# Designing a minibinder against HupD

The starting design is a helical minibinder of 65 residues, modelled against the hydrogenase expression/formation protein HupD from Pseudomonadota.

Target sequence: MRNITILGVGNILWADEGFGVRAVETLHARYVFPENVKLVDGGTQGLALLPLVEDTDVLIILDAVDFGREPGELVLVEDDDVPQCLTAKKMSLHQTSMVDVLGLARLKDTLPLHIRLIGVQPLDLENYGGSVTAPVRAQIDAAIAEAISYLSRFGVVPRLRTTRDAAASLGPDSVALENYEAGSFA

Starting binder sequence: MREEQRRAAKRLKEKVKNDPDKEKAREALDKVERYIDEDLAEEFERKYGVGLGAVLYLLERVFDN

The predicted pose of the binder on its target:
Amino acid sequence: MRNITILGVGNILWADEGFGVRAVETLHARYVFPENVKLVDGGTQGLALLPLVEDTDVLIILDAVDFGREPGELVLVEDDDVPQCLTAKKMSLHQTSMVDVLGLARLKDTLPLHIRLIGVQPLDLENYGGSVTAPVRAQIDAAIAEAISYLSRFGVVPRLRTTRDAAASLGPDSVALENYEAGSFA
Amino acid sequence: MREEQRRAAKRLKEKVKNDPDKEKAREALDKVERYIDEDLAEEFERKYGVGLGAVLYLLERVFDN
Repeated sequence: MRNITILGVGNILWADEGFGVRAVETLHARYVFPENVKLVDGGTQGLALLPLVEDTDVLIILDAVDFGREPGELVLVEDDDVPQCLTAKKMSLHQTSMVDVLGLARLKDTLPLHIRLIGVQPLDLENYGGSVTAPVRAQIDAAIAEAISYLSRFGVVPRLRTTRDAAASLGPDSVALENYEAGSFA
Repeated sequence: MREEQRRAAKRLKEKVKNDPDKEKAREALDKVERYIDEDLAEEFERKYGVGLGAVLYLLERVFDN
């Protein structure tokens, strides 16, 4: 059975840079996954993610990446193209940590066998204290649908959570999207 | 340029030379040393997505944790 990691990266405090974390939070909130699937709020952990990556066979990355496209556009990248894409399309200092982790894993011959980047073109990465922008937020449902579609290649079909399955948050409740946008951060 | 990188690579290899859990790290450092010795920094960055100096810095942080 393959170890599968769905990793959301980025800093929720910097507008669209929070997209990846918000997408993985949404996946976690809506679905129950098999034991071999880990959902991880990678935040801005950077190099600390290397052991997780090295222990993963299938890695799905959710991230905001500047592809030079329309804000909100999803870009899907696979396998060897993911490190190359991230290297060529640097956006902010927070983006470089995932490039570094993947580069180190490749150098060590521990890179996951299957990698999928589900990237969104951001509108705003610079507004400290801002939430995800409207065009990016509108794509969260599409991004999680792409993640679920990709999982089907590996025999994984998650089920919808019921009210009895109430999930613990991946992160602190004070930064959950609803609380953050209600102005707890103004 | 390369002399500081060679010293860093040798220092890192010494840290992990007898650690049975660091075989892949040692193999990675052998690769790094070959690219340094052959003056192939641009080729390294194209292949791995990170520069030689960056890799040495990052590996040092990994080994210190």

The binder meets the target with three helices and a loop. Its A28, K31 and V32 in helix 2, together with F44 and Y48 in helix 3, gather around the target's L107. In helix 4, the binder's L58, L59, R61 and V62 cover a patch formed by the target's L47, L50, D100 and L104. At the edge, the binder's K31 forms a salt bridge with the target's D109.

Every structure and outcome here is a computer prediction, and none is a laboratory measurement. Each design adds mutations to the running best and is compared with it.

## The loop and helix 4

What happens when the starting binder takes G to H at position 49, in the loop before helix 4, and L to Y at position 59, within that helix? Predicted binding is reduced. The binder's G49 only grazes the target's T87 and V99, whereas H49 rests against P83 and Q84. The binder's Y59 keeps the leucine's contact with the target's L104 and also reaches K108, while its V62 loses the target's L50. This design cannot show which mutation is responsible, and both are dropped.

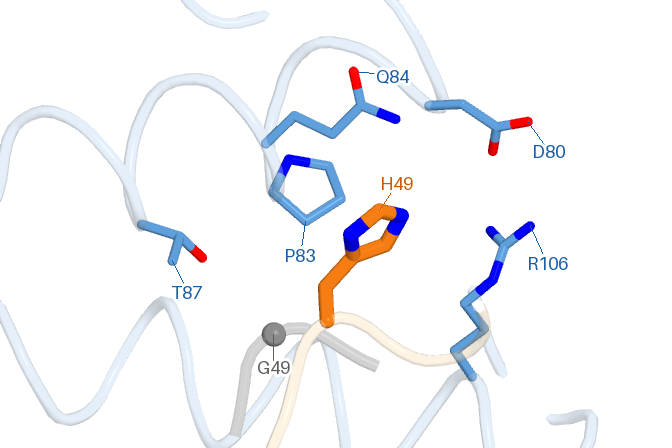
G to H at binder position 49 near the target's P83, Q84 and T87, with the old side chain gray, the new one orange and target residues blue. In every panel, a dashed line is a polar contact in that particular model; a bond that most other predictions lack is treated as absent in the text.

How does V to W at position 62, further along helix 4, fare? Predicted binding is essentially unchanged. Like the valine, the tryptophan lies against the target's L47 and L50, and it adds P51. The site seems to have room for a large ring without rewarding it, so the starting design remains the running best.

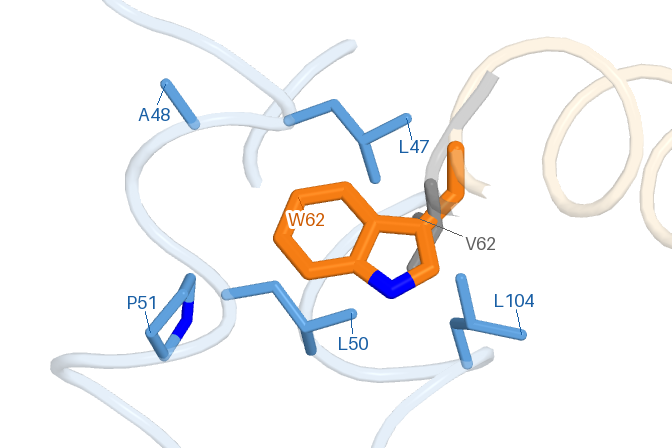
V to W at binder position 62, with the target's L47, L50 and P51.

What about A to R at position 54 together with F to L at position 63, both in helix 4? This design is predicted to bind far more tightly. The binder's A54 has no lasting contact with the target, but the long, positively charged R54 forms a salt bridge with the target's D100. Position 63 makes no consistent contact as either residue. The salt bridge is the likelier explanation, although neither mutation is tried alone. Both enter the running best.

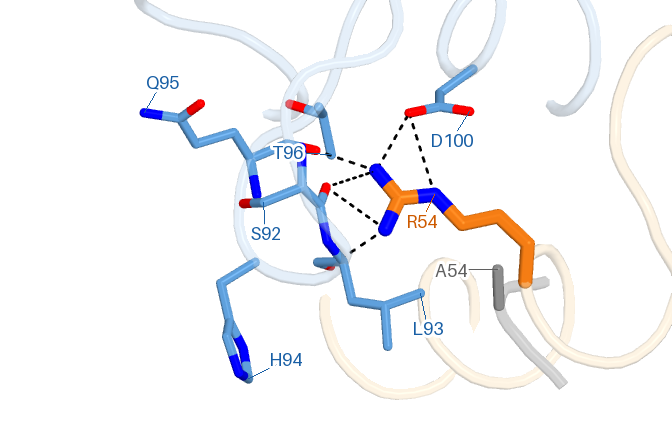
A to R at binder position 54, with the target's Q95, T96 and D100.

## Helices 2 and 3

What follows from A to I at position 28 in helix 2, paired with K to F at position 47 in helix 3? The pair is computed to be strongly unfavorable. In the running best, the binder's A28 sits against the target's L107 and K108, and its K47 just brushes R106. The mutant cannot be placed on the target with confidence, so there are no new contacts to read. A branched isoleucine may crowd the space that alanine fills, but the phenylalanine could also contribute. Neither is kept.

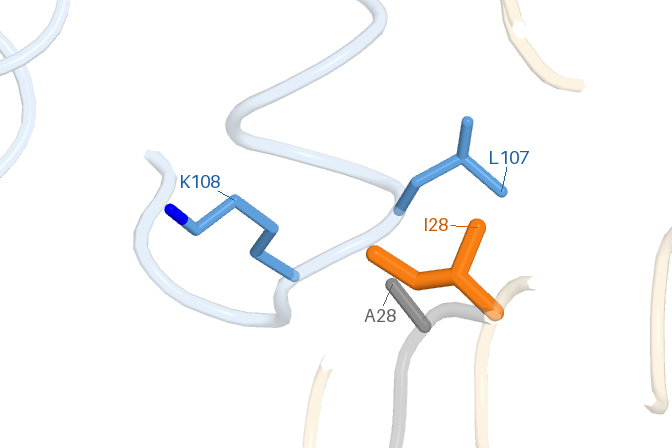
A to I at binder position 28, with the target's L107 and K108.

## Around the loop and along helix 4

How does G to H at position 49 do by itself on the running best? Predicted binding is improved. Here the binder's glycine only skims the target's K90 and V99, while the histidine ring settles against P83. A ring against a proline can bury some extra surface, which plausibly explains the gain. It also casts suspicion on the tyrosine in the earlier pairing. H49 joins R54 and L63 in the running best.

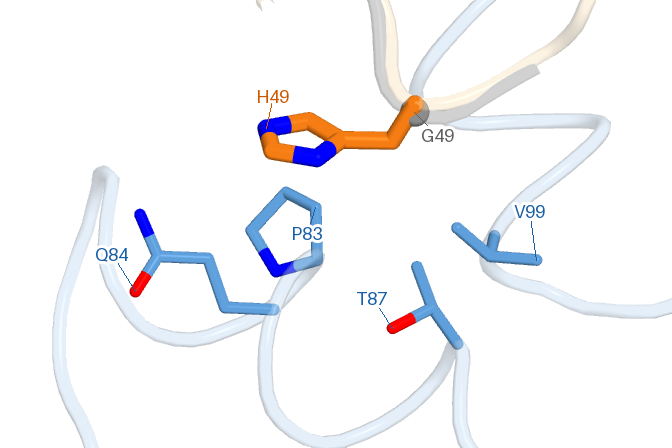
G to H at binder position 49, with the target's P83, Q84, T87 and V99.

What if L to Y at position 59 comes with V to L at position 62? The design underperforms in silico. The binder's Y59 again touches the target's L104 and K108, and its L62 meets L47 and L50 just as the valine does. The contacts alone do not explain the drop, and the running best stands.

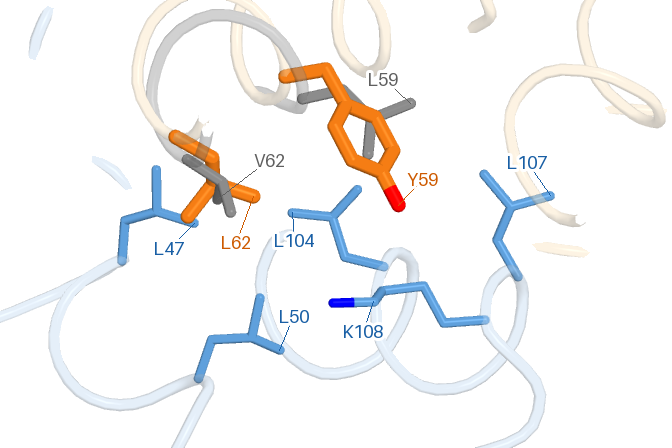
L to Y at binder position 59 and V to L at position 62, with the target's L47, L50, L104 and K108.

And if Y to A at position 57, also in helix 4, accompanies L to Y at position 59? Predicted binding is sharply reduced. The alanine gives up the faint contact between the binder's Y57 and the target's H94, while Y59 spans the target's L104 and K108. The binder's L58 gains the target's L104, but its V62 loses L50, and its R54 loses a hydrogen bond that it makes to the Q95 backbone in the running best. This suggests that helix 4 sits differently, and both mutations are discarded.

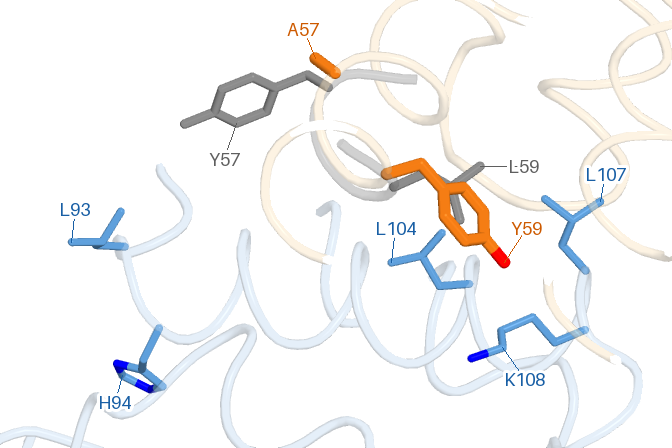
Y to A at binder position 57 and L to Y at position 59, with the target's H94, L104 and K108.

What comes of V to I at position 50 in the loop, plus V to A at position 55 in helix 4? Predicted binding stays about level. The binder's I50 presses on the target's D100 and G103, which the valine only grazes. Meanwhile, the smaller A55 nearly loses the contact that valine has with the target's L107. A gain may offset a loss, or neither may matter much. The running best keeps both valines.

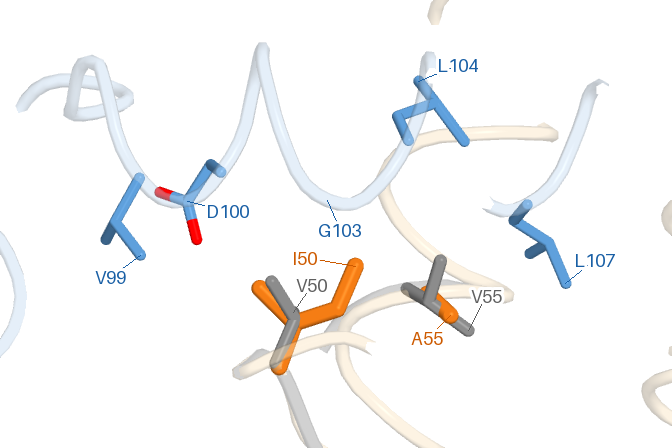
V to I at binder position 50 and V to A at position 55, with the target's D100, G103 and L107.

## Beside the target's L104, L107 and K108

What does A to F at position 28 do alone? The design is predicted to bind far more weakly. The binder's alanine fits against the target's L107 and K108, but with phenylalanine no reliable bound arrangement emerges. This echoes the design carrying I28, and here no second mutation clouds the result. The position probably has room only for a small side chain, and A28 stays.

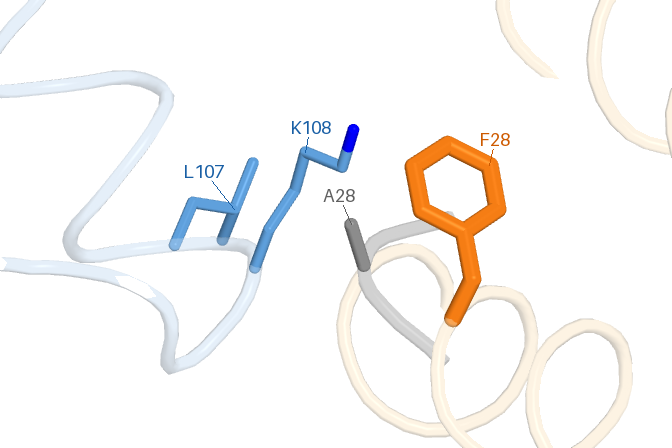
A to F at binder position 28, laid onto the earlier design's pose, with the target's L107 and K108.

What is the effect of L to Y at position 59 with no other mutation? It is computed to be highly unfavorable. The tyrosine retains the target's L104 and adds K108, and the binder's L58 also picks up L104, yet more contact does not mean a better fit. A rigid ring with a polar tip may suit this greasy spot less well than leucine does. This mutation could account for the losses in the earlier designs that contain it, and L59 is retained.

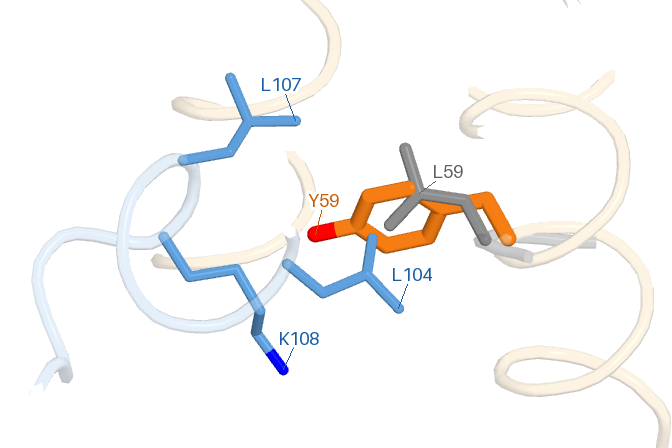
L to Y at binder position 59, with the target's L104, L107 and K108.

How about K to A at position 24, in helix 2? Predicted binding is reduced. The binder's lysine lies along the target's K108 and T110, whereas alanine only just reaches K108. The binder's A28 also loses the target's K108, and its V62 loses L50. Lysine's long hydrocarbon stem appears to provide useful packing even beside another lysine, so K24 remains.

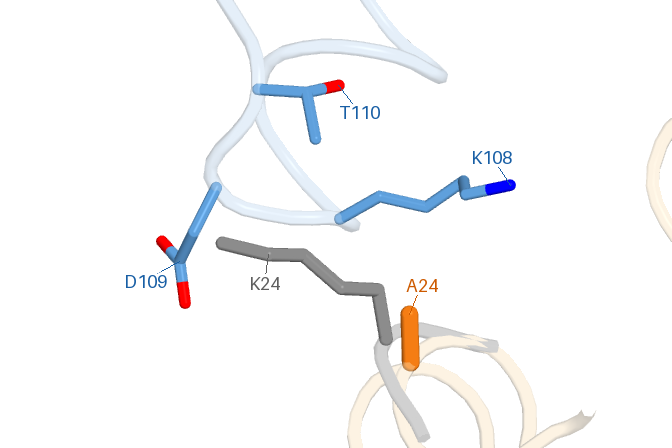
K to A at binder position 24, with the target's K108, D109 and T110.

What happens when D to S at position 21, in the loop before helix 2, joins L to Y at position 59? The design underperforms by a wide margin in silico. Binder position 21 has no stable target contact as either residue. The binder's Y59 now touches only the target's L104, its L58 gains L104, and its V62 loses L50. The loss resembles that with the tyrosine alone, so it says little about the serine. Neither is carried forward.

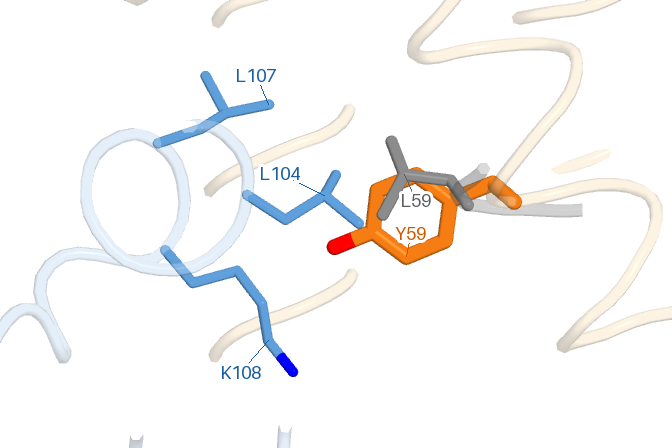
L to Y at binder position 59, with the target's L104, L107 and K108.

## The leucine-rich surface

Where do V to I at position 32, in helix 2, and V to L at position 62 lead? The design is predicted to bind more weakly. The binder's I32 still meets the target's L107, its L62 still meets L47 and L50, and its V55 and L58 gain L104. These contacts offer no clear reason for the decline, and the running best is untouched.

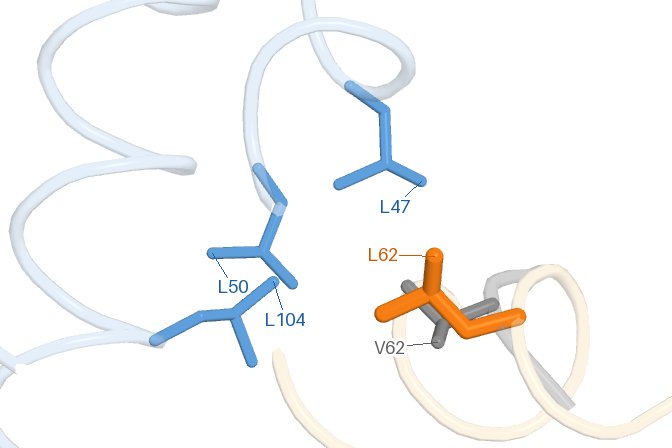
V to L at binder position 62, with the target's L47, L50 and L104.

What does L to K at position 58, in helix 4, bring? Predicted binding is greatly reduced. The binder's leucine packs against the target's L47, T96 and D100. The lysine keeps L47 and forms a salt bridge with D100, but loses T96. The binder's R54 now also leans on the target's D100 and gives up its hydrogen bond to the Q95 backbone. A second positive charge may compete with the arginine while removing hydrophobic packing, so L58 is kept.

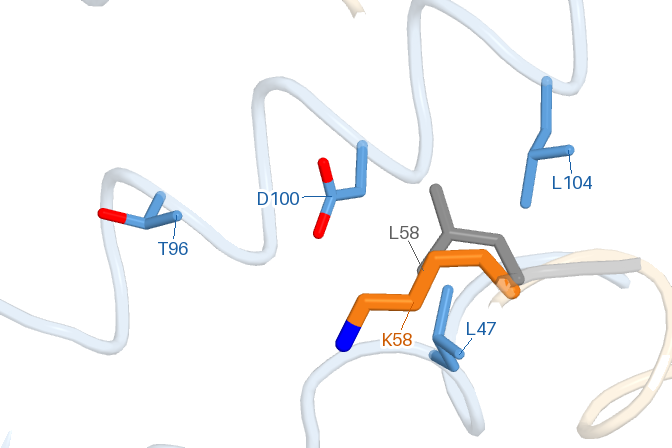
L to K at binder position 58, with the target's L47, T96 and D100.

How does A to L at position 25, in helix 2, work out alongside V to L at position 62? The combination is computed to be very unfavorable. Binder position 25 only grazes the target's K108 either way. The binder's L62 holds the target's L47 but loses L50, while its V55 gains L104. Neither mutation is isolated, so the cause is uncertain, and both are dropped.

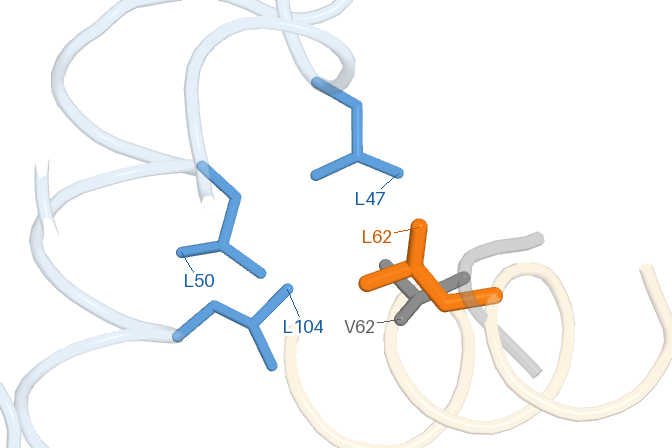
V to L at binder position 62, with the target's L47, L50 and L104.

## The resulting interface

The best design overall carries G to H at position 49, A to R at position 54 and F to L at position 63. It is predicted to bind far more tightly than the start, and its interface is modelled with confidence.

Final binder sequence: MREEQRRAAKRLKEKVKNDPDKEKAREALDKVERYIDEDLAEEFERKYHVGLGRVLYLLERVLDN

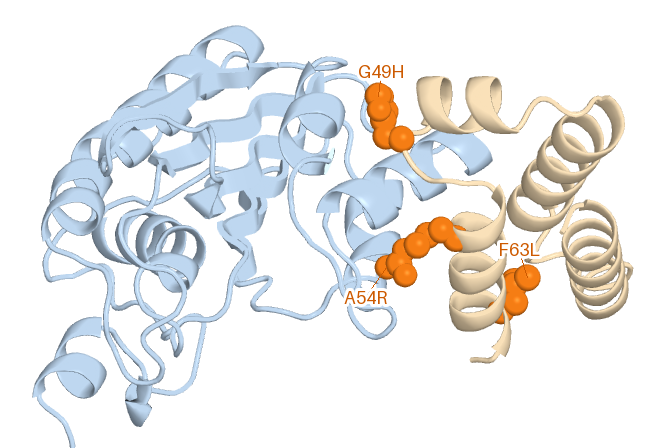
The final complex, with the target pale blue, the binder pale orange and the side chains that differ from the start as orange spheres.

The predictions favor a close hydrophobic fit over the target's leucines. The binder's A28, V32, F44, Y48 and V55 surround the target's L107, and position 28 appears to need a small side chain. Leucine is favored over lysine at binder position 58 and over tyrosine at 59, facing the target's L47 and L104 respectively. Valine suffices at binder position 62: tryptophan adds no predicted benefit, and leucine appears only in underperforming pairs.

Around this core, the predictions favor a long lysine at binder position 24 and a histidine at 49 against the target's P83. They also point to an arginine at 54 that reaches the target's D100 and the Q95 backbone, though its effect is never separated from that of L63. The binder's K31 pairs with the target's D109 in the final model but is never varied. The changes to avoid are bulk at binder position 28, tyrosine at 59, lysine at 58 and trimming 24 to alanine.